Designing a nanobody against a Chloroflexota protein

The target is a carboxypeptidase regulatory-like domain-containing protein from Chloroflexota, possibly a single domain of it: MYSIQENGGCRGMHEIFVSVVDAAGNPIDGVAVQDTFQAVPPLISGSKGPGKLEFDLWKNGFSLHVVNKADGSPATSETTAKLSSVDTDIPDEWLAQGGYCADVADCATRKSINQLCLGHYSYEVVFQRTY

The starting nanobody, numbered sequentially along its chain, is: QVQLQESGGGLVQAGGSLRLSCAASAATSNFNAYGWYRQAPGKERAAAAAATSNGYTNAADSVKGRFTISRDNAKNTVYLQMNSLKPEDTAVYYCAADLPGTGGEIYWGQGTQVTVSS

The two are predicted to dock like this:
């Protein structure tokens, strides 16, 4: 998860920034990534720059995986944890590490009184081909 | 703890229509995502149509243009409108919802049978 500073403050971005790379770290375009609920059509790496794609994360949450290789053939990958911009979906530990609250106890308090960033959270994910 | 109850399945002739309903025991306005999944005999369960709470929708290629997902938050109900039904649409249809929570809480209904005769 992006820190509050990396995300541009409490009214910052709300995206999942995805990179798809080969074993050497070079970008791969044309790879399809989708949420496991299939609520959004697959998005294609390269659409936001070399190897890159973005999921809009406005008050929503996704677990992501690769569904097709660049050649269009089916592929599988590990599935991410739920990456969410809903305050109550985000583990207190992630919020504390990101600087959104002082510690886990403060995060829990801020959740209970709506004193968090209310949908303005972003994540970075890298899918790496291992061969 | 959240219960989803499907209804509206049954037997229908090819070319016909059905509307499936999924009554939720929790406020559907709080769902992160919701969807309809189907399992045909001898096949794995597969997504038919799904939506996010912020308005994105998606449907399997085999049902695009024929099936429409919606919800009514006043009734805490999710719908699947199924038009131009084909025999290959015969399956048990399950409602599912992804609810707020750190663990990724997905709840499933018990299923409703849809049978499309030629």
């Amino acid at each position: 998860m992006y820190s509050i500073q990396e995300n541009g403050g409490c009214r910052g971005m709300h995206e999942i920034f995805v990179s798809v790379v080969d074993a050497a770290g070079n970008p791969i375009d044309g790879v399809a990534v989708q949420d496991t609920f299939q609520a959004v059509p697959p998005l294609i790496s390269g659409s936001k720059g070399p190897g890159k794609l973005e999921f809009d994360l406005w008050k929503n949450g996704f677990s992501l995986h690769v569904v097709n290789k660049a050649d269009g053939s089916p592929a599988t990958s590990e599935t991410t944890a739920k990456l969410s911009s809903v305050d109550t979906d985000i583990p207190d530990e992630w919020l504390a590490q990101g600087g959104y609250c002082a510690d886990v106890a403060d995060c829990a308090t801020r959740k209970s009184i709506n004193q968090l960033c209310l949908g303005h959270y972003s994540y970075e994910v890298v899918f790496q081909r291992t061969y | 703890q959240v219960q989803l109850q499907e209804s509206g399945g049954g037997l229908v002739q090819a070319g016909g229509s059905l509307r499936l309903s999924c009554a939720a025991s929790a406020a559907t306005s709080n769902f992160n995502a919701y969807g309809w999944y189907r399992q045909a005999p001898g096949k794995e369960r597969a997504a038919a149509a799904a939506a996010t709470s912020n308005g994105y929708t998606n449907a399997a290629d085999s049902v695009k243009g024929r099936f429409t997902i919606s919800r009514d938050n006043a009734k805490n109900t999710v719908y699947l409108q199924m038009n131009s039904l084909k025999p290959e649409d015969t399956a048990v249809y399950y409602c599912a919802a992804d609810l707020p929570g750190t663990g990724g809480e997905i709840y499933w209904g018990q299923g409703t049978q849809v049978t499309v005769s030629s």

Every structure and every change in binding described here is a computational prediction that no measurement has confirmed.

What does G35L/A96V do to the starting nanobody, whose G35 (CDR1) grazes the target's F37 and whose A96 (CDR3) rests against the same ring?

Prediction: The pair is predicted to destabilize the complex severely, and no reliable pose emerges. Both swaps add bulk beside the target's F37, so crowding is a plausible cause. The start remains the working design.

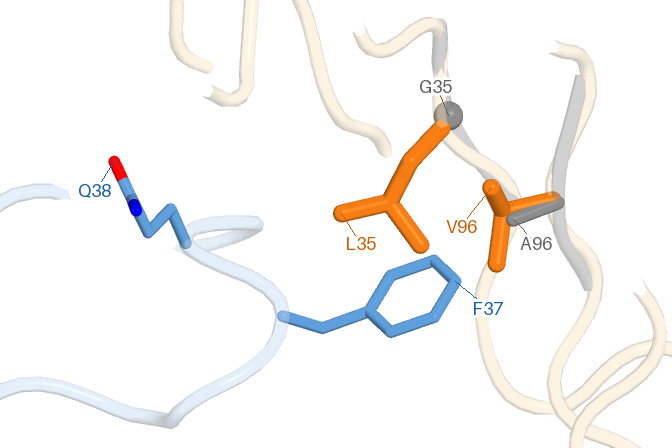
G35L/A96V is laid onto the earlier pose near target F37 and Q38, with old side chains gray, new ones orange and target residues blue. Each close-up shows one of several predicted models, with close polar atoms joined by dashes; some don't hold up in repeat predictions, and the text doesn't count them.

How does A50G/A96P fare, given that the binder's A50 (CDR2) lies against target A39 and its A96 against target F37?

Prediction: It comes out far behind, without a convincing docked arrangement. Glycine removes a contacting methyl group and proline restricts the backbone, and either could upset the fit.

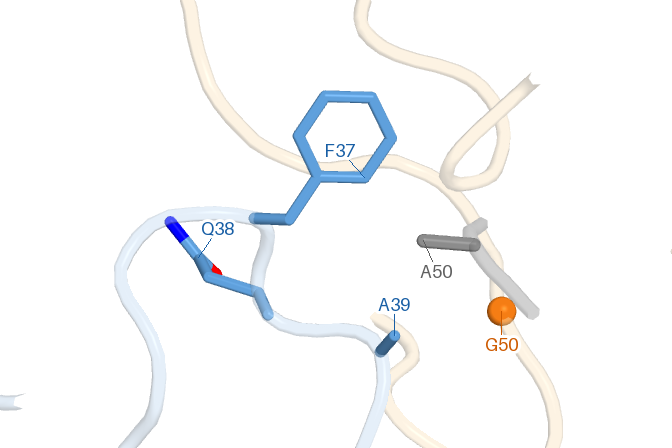
A50G is laid onto the earlier pose beside target F37, Q38 and A39.

What about A50E/G101T, where the binder's A50 contacts target A39 and the backbone of its G101 (CDR3) hydrogen-bonds to target D89?

Prediction: Binding is predicted to weaken greatly, and the model cannot place the nanobody with confidence. A charge may be costly in a snug, nonpolar spot, though the threonine could also contribute.

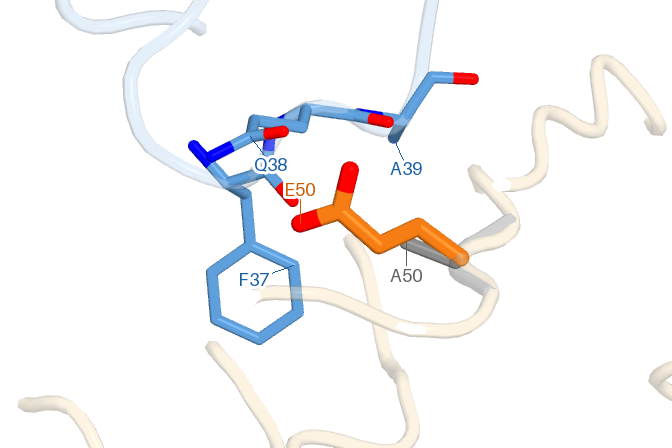
A50E is superimposed on the earlier pose, with target F37, Q38 and A39.

What follows from N54R/G101I, when the binder's N54 (CDR2) hydrogen-bonds to the backbone of target W58 and its G101 bonds to target D89?

Prediction: The variant comes out ahead and becomes the working design. Both original bonds disappear: R54 lies against target N60, while I101 only brushes target K82 and D89. The binder's N32 trades its bond to target D89 for one to the backbone of target G61, and its T52 shifts from target N60 to A39. This resettling may explain the gain, but neither swap is tested alone.

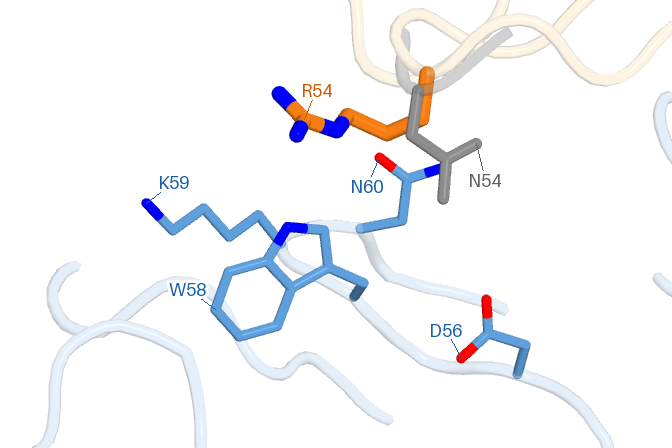
N54R is shown with target D56, W58, K59 and N60.

What is the effect of T57V/T102M, given that the binder's T57 (CDR2) only skims target A39 and P41, and its T102 (CDR3) now only skims target D89?

Prediction: The pair is predicted to be neutral and is not kept. V57 stays as peripheral as the threonine was. M102 reaches target P91, but the binder's S53 loses a hydrogen bond to target N60, so gain and loss may cancel.

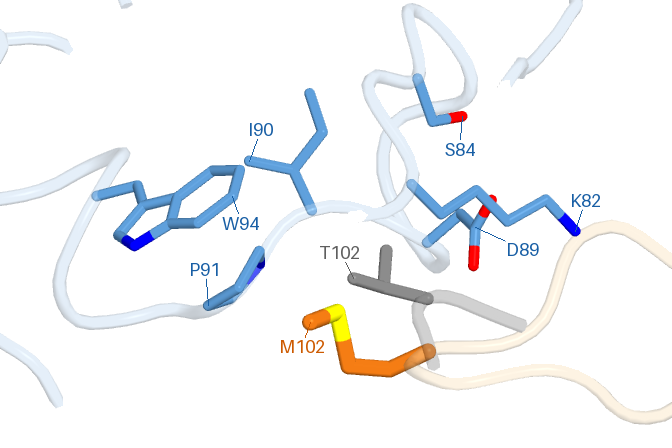
T102M is shown with target K82, D89, I90 and P91 among its neighbors.

How does P100Y/I101G compare, where the binder's P100 (CDR3) sits against target D89 and its I101 lightly touches target K82 and D89?

Prediction: It is predicted to stabilize the complex and becomes the working design. Y100 hydrogen-bonds to the backbone of target K59 and leans on target V86, while the restored G101 regains its backbone bond to target D89. Tyrosine offers both a nonpolar ring and a bonding hydroxyl, and glycine may let the loop settle. Together they apparently outweigh contacts lost from the binder's A50 and A96 to target F37, and from its T52 to target A39.

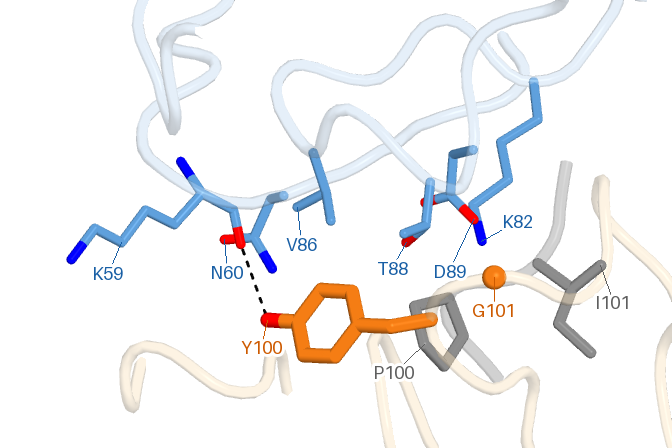
P100Y/I101G is shown with target K59, K82, V86 and D89.

What happens in CDR3 with G103T/I106T, when the binder's G103 grazes target K82 and D89 and its I106 presses on target F37?

Prediction: The variant is superior by the score, and both swaps join the working design. T103 meets target P91, T106 keeps the contact with target F37, and the binder's T102 gains a backbone hydrogen bond to target K82. The binder's N32 and S53 lose their bonds to target N60, so the benefit may come from a better-seated CDR3.

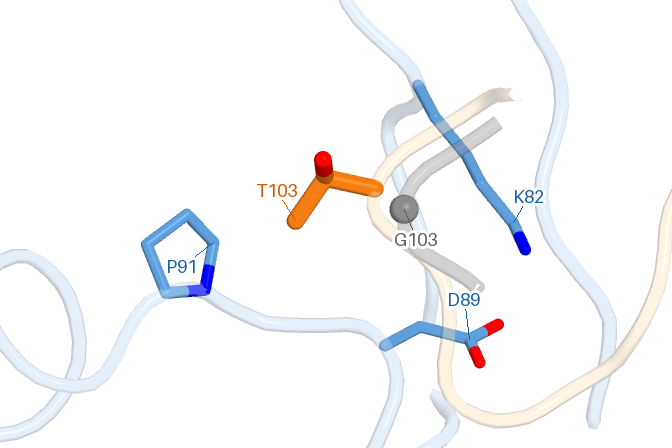
G103T is shown beside target K82, D89 and P91.

What does N58F/T102V bring, given that the binder's N58 (CDR2) bonds to the backbone of target Q38 and touches target A39, V40 and P41, while its T102 bonds through its backbone to target K82?

Prediction: The pair is predicted to be highly deleterious, leaving no trustworthy pose. Phenylalanine cannot make asparagine's side-chain hydrogen bond and may be too large here. Valine's share is unknown.

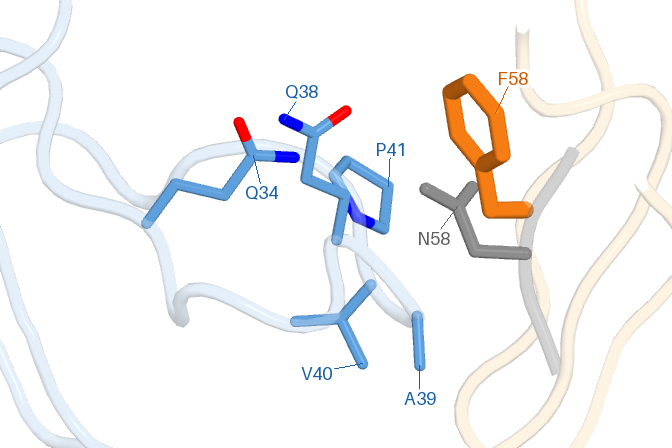
N58F is shown with target Q38, A39, V40 and P41.

Where does T52Q/T103Y land, when the binder's T52 (CDR2) rests on target F62 and its T103 on target P91?

Prediction: It comes out behind. Yet Q52 keeps target F62 and adds a bond to the backbone of target G61, Y103 spreads over target D89, I90 and P91, and the binder's D98 gains packing against target K82. These contacts do not explain the decline.

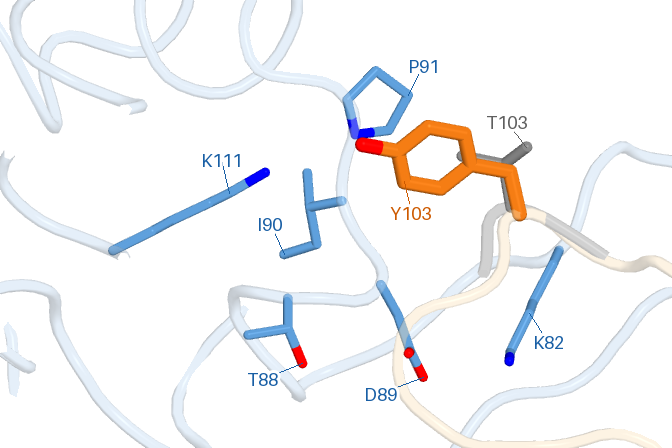
T103Y is shown with target D89, I90 and P91.

What comes of Y56L/N58V in CDR2, where the binder's Y56 lies on target V40 and its N58 bonds to the backbone of target Q38 while touching target A39 to P41?

Prediction: Binding is predicted to weaken. V58 preserves the packing but not the hydrogen bond, and L56 leaves target V40 and merely brushes A39. The binder's T52 regains target A39, but its R54 loses target K59. Nonpolar contact alone seems a poor replacement for the amide and the ring.

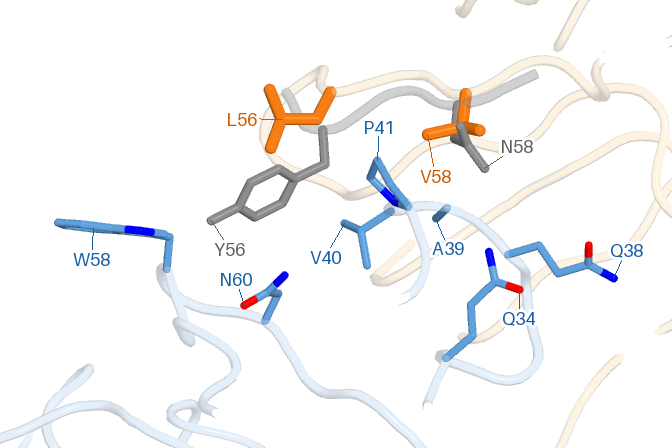
Y56L/N58V is shown with target Q38, A39, V40 and P41.

How does A51I/Y56V perform, given that the binder's A51 (CDR2) just reaches target A39 and its Y56 rests on target V40?

Prediction: It is markedly inferior by the score. I51 makes no lasting target contact, and V56 only skims target A39 and V40. The binder's N32 and S53 regain bonds to target N60, but its T52 loses target F62, its N58 loses target A39 and its T102 loses the bond to target K82. As with leucine, a smaller residue at 56 may leave the target's V40 poorly covered.

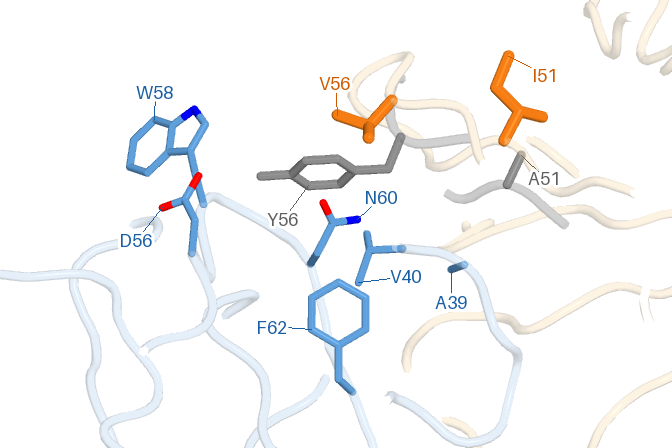
A51I/Y56V is shown with target A39, V40, W58 and F62.

What is expected of Y100R/G101R, when the binder's Y100 engages target V86 and the backbone of target K59, and its G101 bonds to target D89?

Prediction: The pair is predicted to be deleterious. R101 retains the backbone bond and adds contact with target T88, but R100 only grazes target K82 and D89. Neither arginine forms a salt bridge with that aspartate. Losing the tyrosine's contacts is the likelier cause, despite a new bond from the binder's S53 to the backbone of target K59.

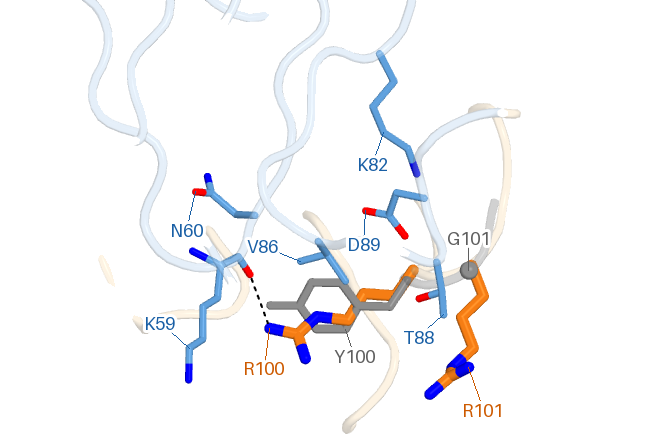
Y100R/G101R is shown with target K59, V86, T88 and D89.

What does Y34L/A50W do, where the binder's Y34 (CDR1) lightly touches target F37 and its A50 sits against target A39?

Prediction: It is predicted to destabilize the complex greatly, with no dependable pose. Tryptophan probably overfills the space that suits alanine, although the leucine may also matter.

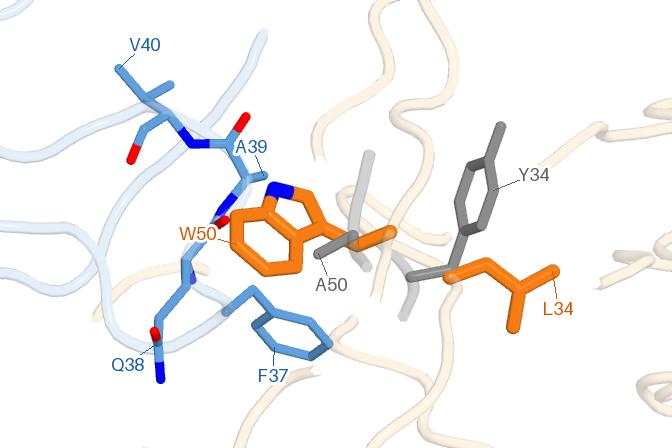
A50W/Y34L is laid onto the earlier pose near target F37, Q38, A39 and V40.

And A50I/R54W, given that the binder's A50 meets target A39 and its R54 now lies along target W58 and K59?

Prediction: The variant falls far behind, and its placement is uncertain. Every replacement of A50 has fared this way, suggesting a need for alanine's size, though each came with a second swap.

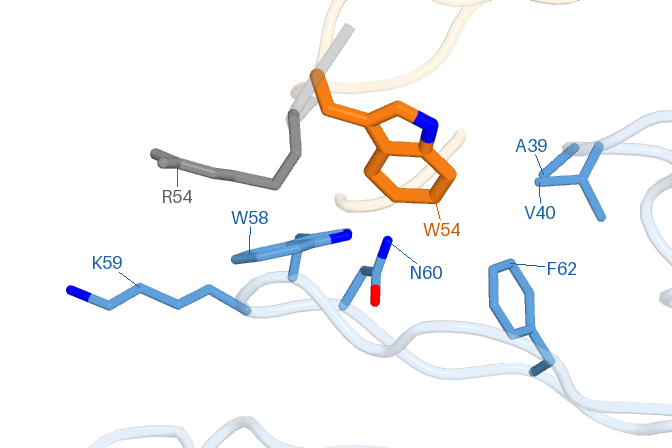
R54W is shown with target W58, K59, N60 and F62.

What results from N32E/A96S, when the binder's N32 (CDR1) touches target N60 and bonds to the backbone of target G61, and its A96 now only brushes target F37?

Prediction: Binding is predicted to weaken sharply, and no credible pose is found. Glutamate is longer and lacks asparagine's hydrogen-bond donor, while serine puts a polar group near the target's aromatic ring. Either could be responsible.

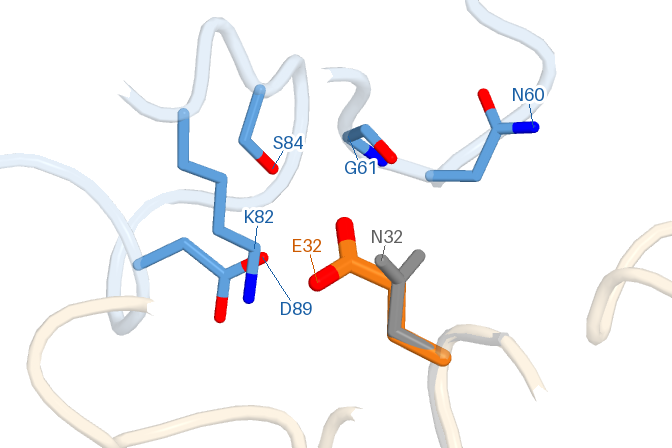
N32E is laid onto the earlier pose with target N60, G61, K82 and D89.

The best design overall carries N54R/P100Y/G103T/I106T, with glycine restored at 101. It comes out far ahead of the start in the prediction, and its interface is modelled with confidence: QVQLQESGGGLVQAGGSLRLSCAASAATSNFNAYGWYRQAPGKERAAAAAATSRGYTNAADSVKGRFTISRDNAKNTVYLQMNSLKPEDTAVYYCAADLYGTTGETYWGQGTQVTVSS

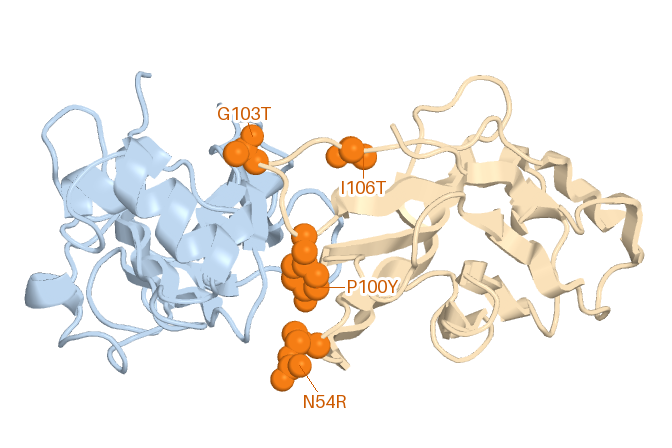
The final complex shows the target in pale blue, the binder in pale orange and the side chains that differ from the start as orange spheres.

What does this target want from a binder? The predictions favor enclosing the target's F37 with the binder's A33, Y37, D98 and T106, with small alanines retained at binder positions 50 and 96. Along the target's Q38 to P41, they favor the binder's A47, an amide at 58 to bond with the backbone and an aromatic ring at 56. The target's W58 to F62 stretch suits the binder's N32, compact T52 and long R54.

In CDR3, the favored arrangement has an acid at 98 forming a salt bridge with target K82, tyrosine at 100 reaching target K59 and V86, and threonine at 103 against target P91. Backbone hydrogen bonds run from the binder's L99 and T102 to target K82, and from its G101 to target D89.

The predictions disfavor replacing the binder's A50 or A96, shrinking its Y56, putting a nonpolar residue at 58, or enlarging side chains just to add contacts. Because all the swaps came in pairs, these preferences at single positions remain inferences.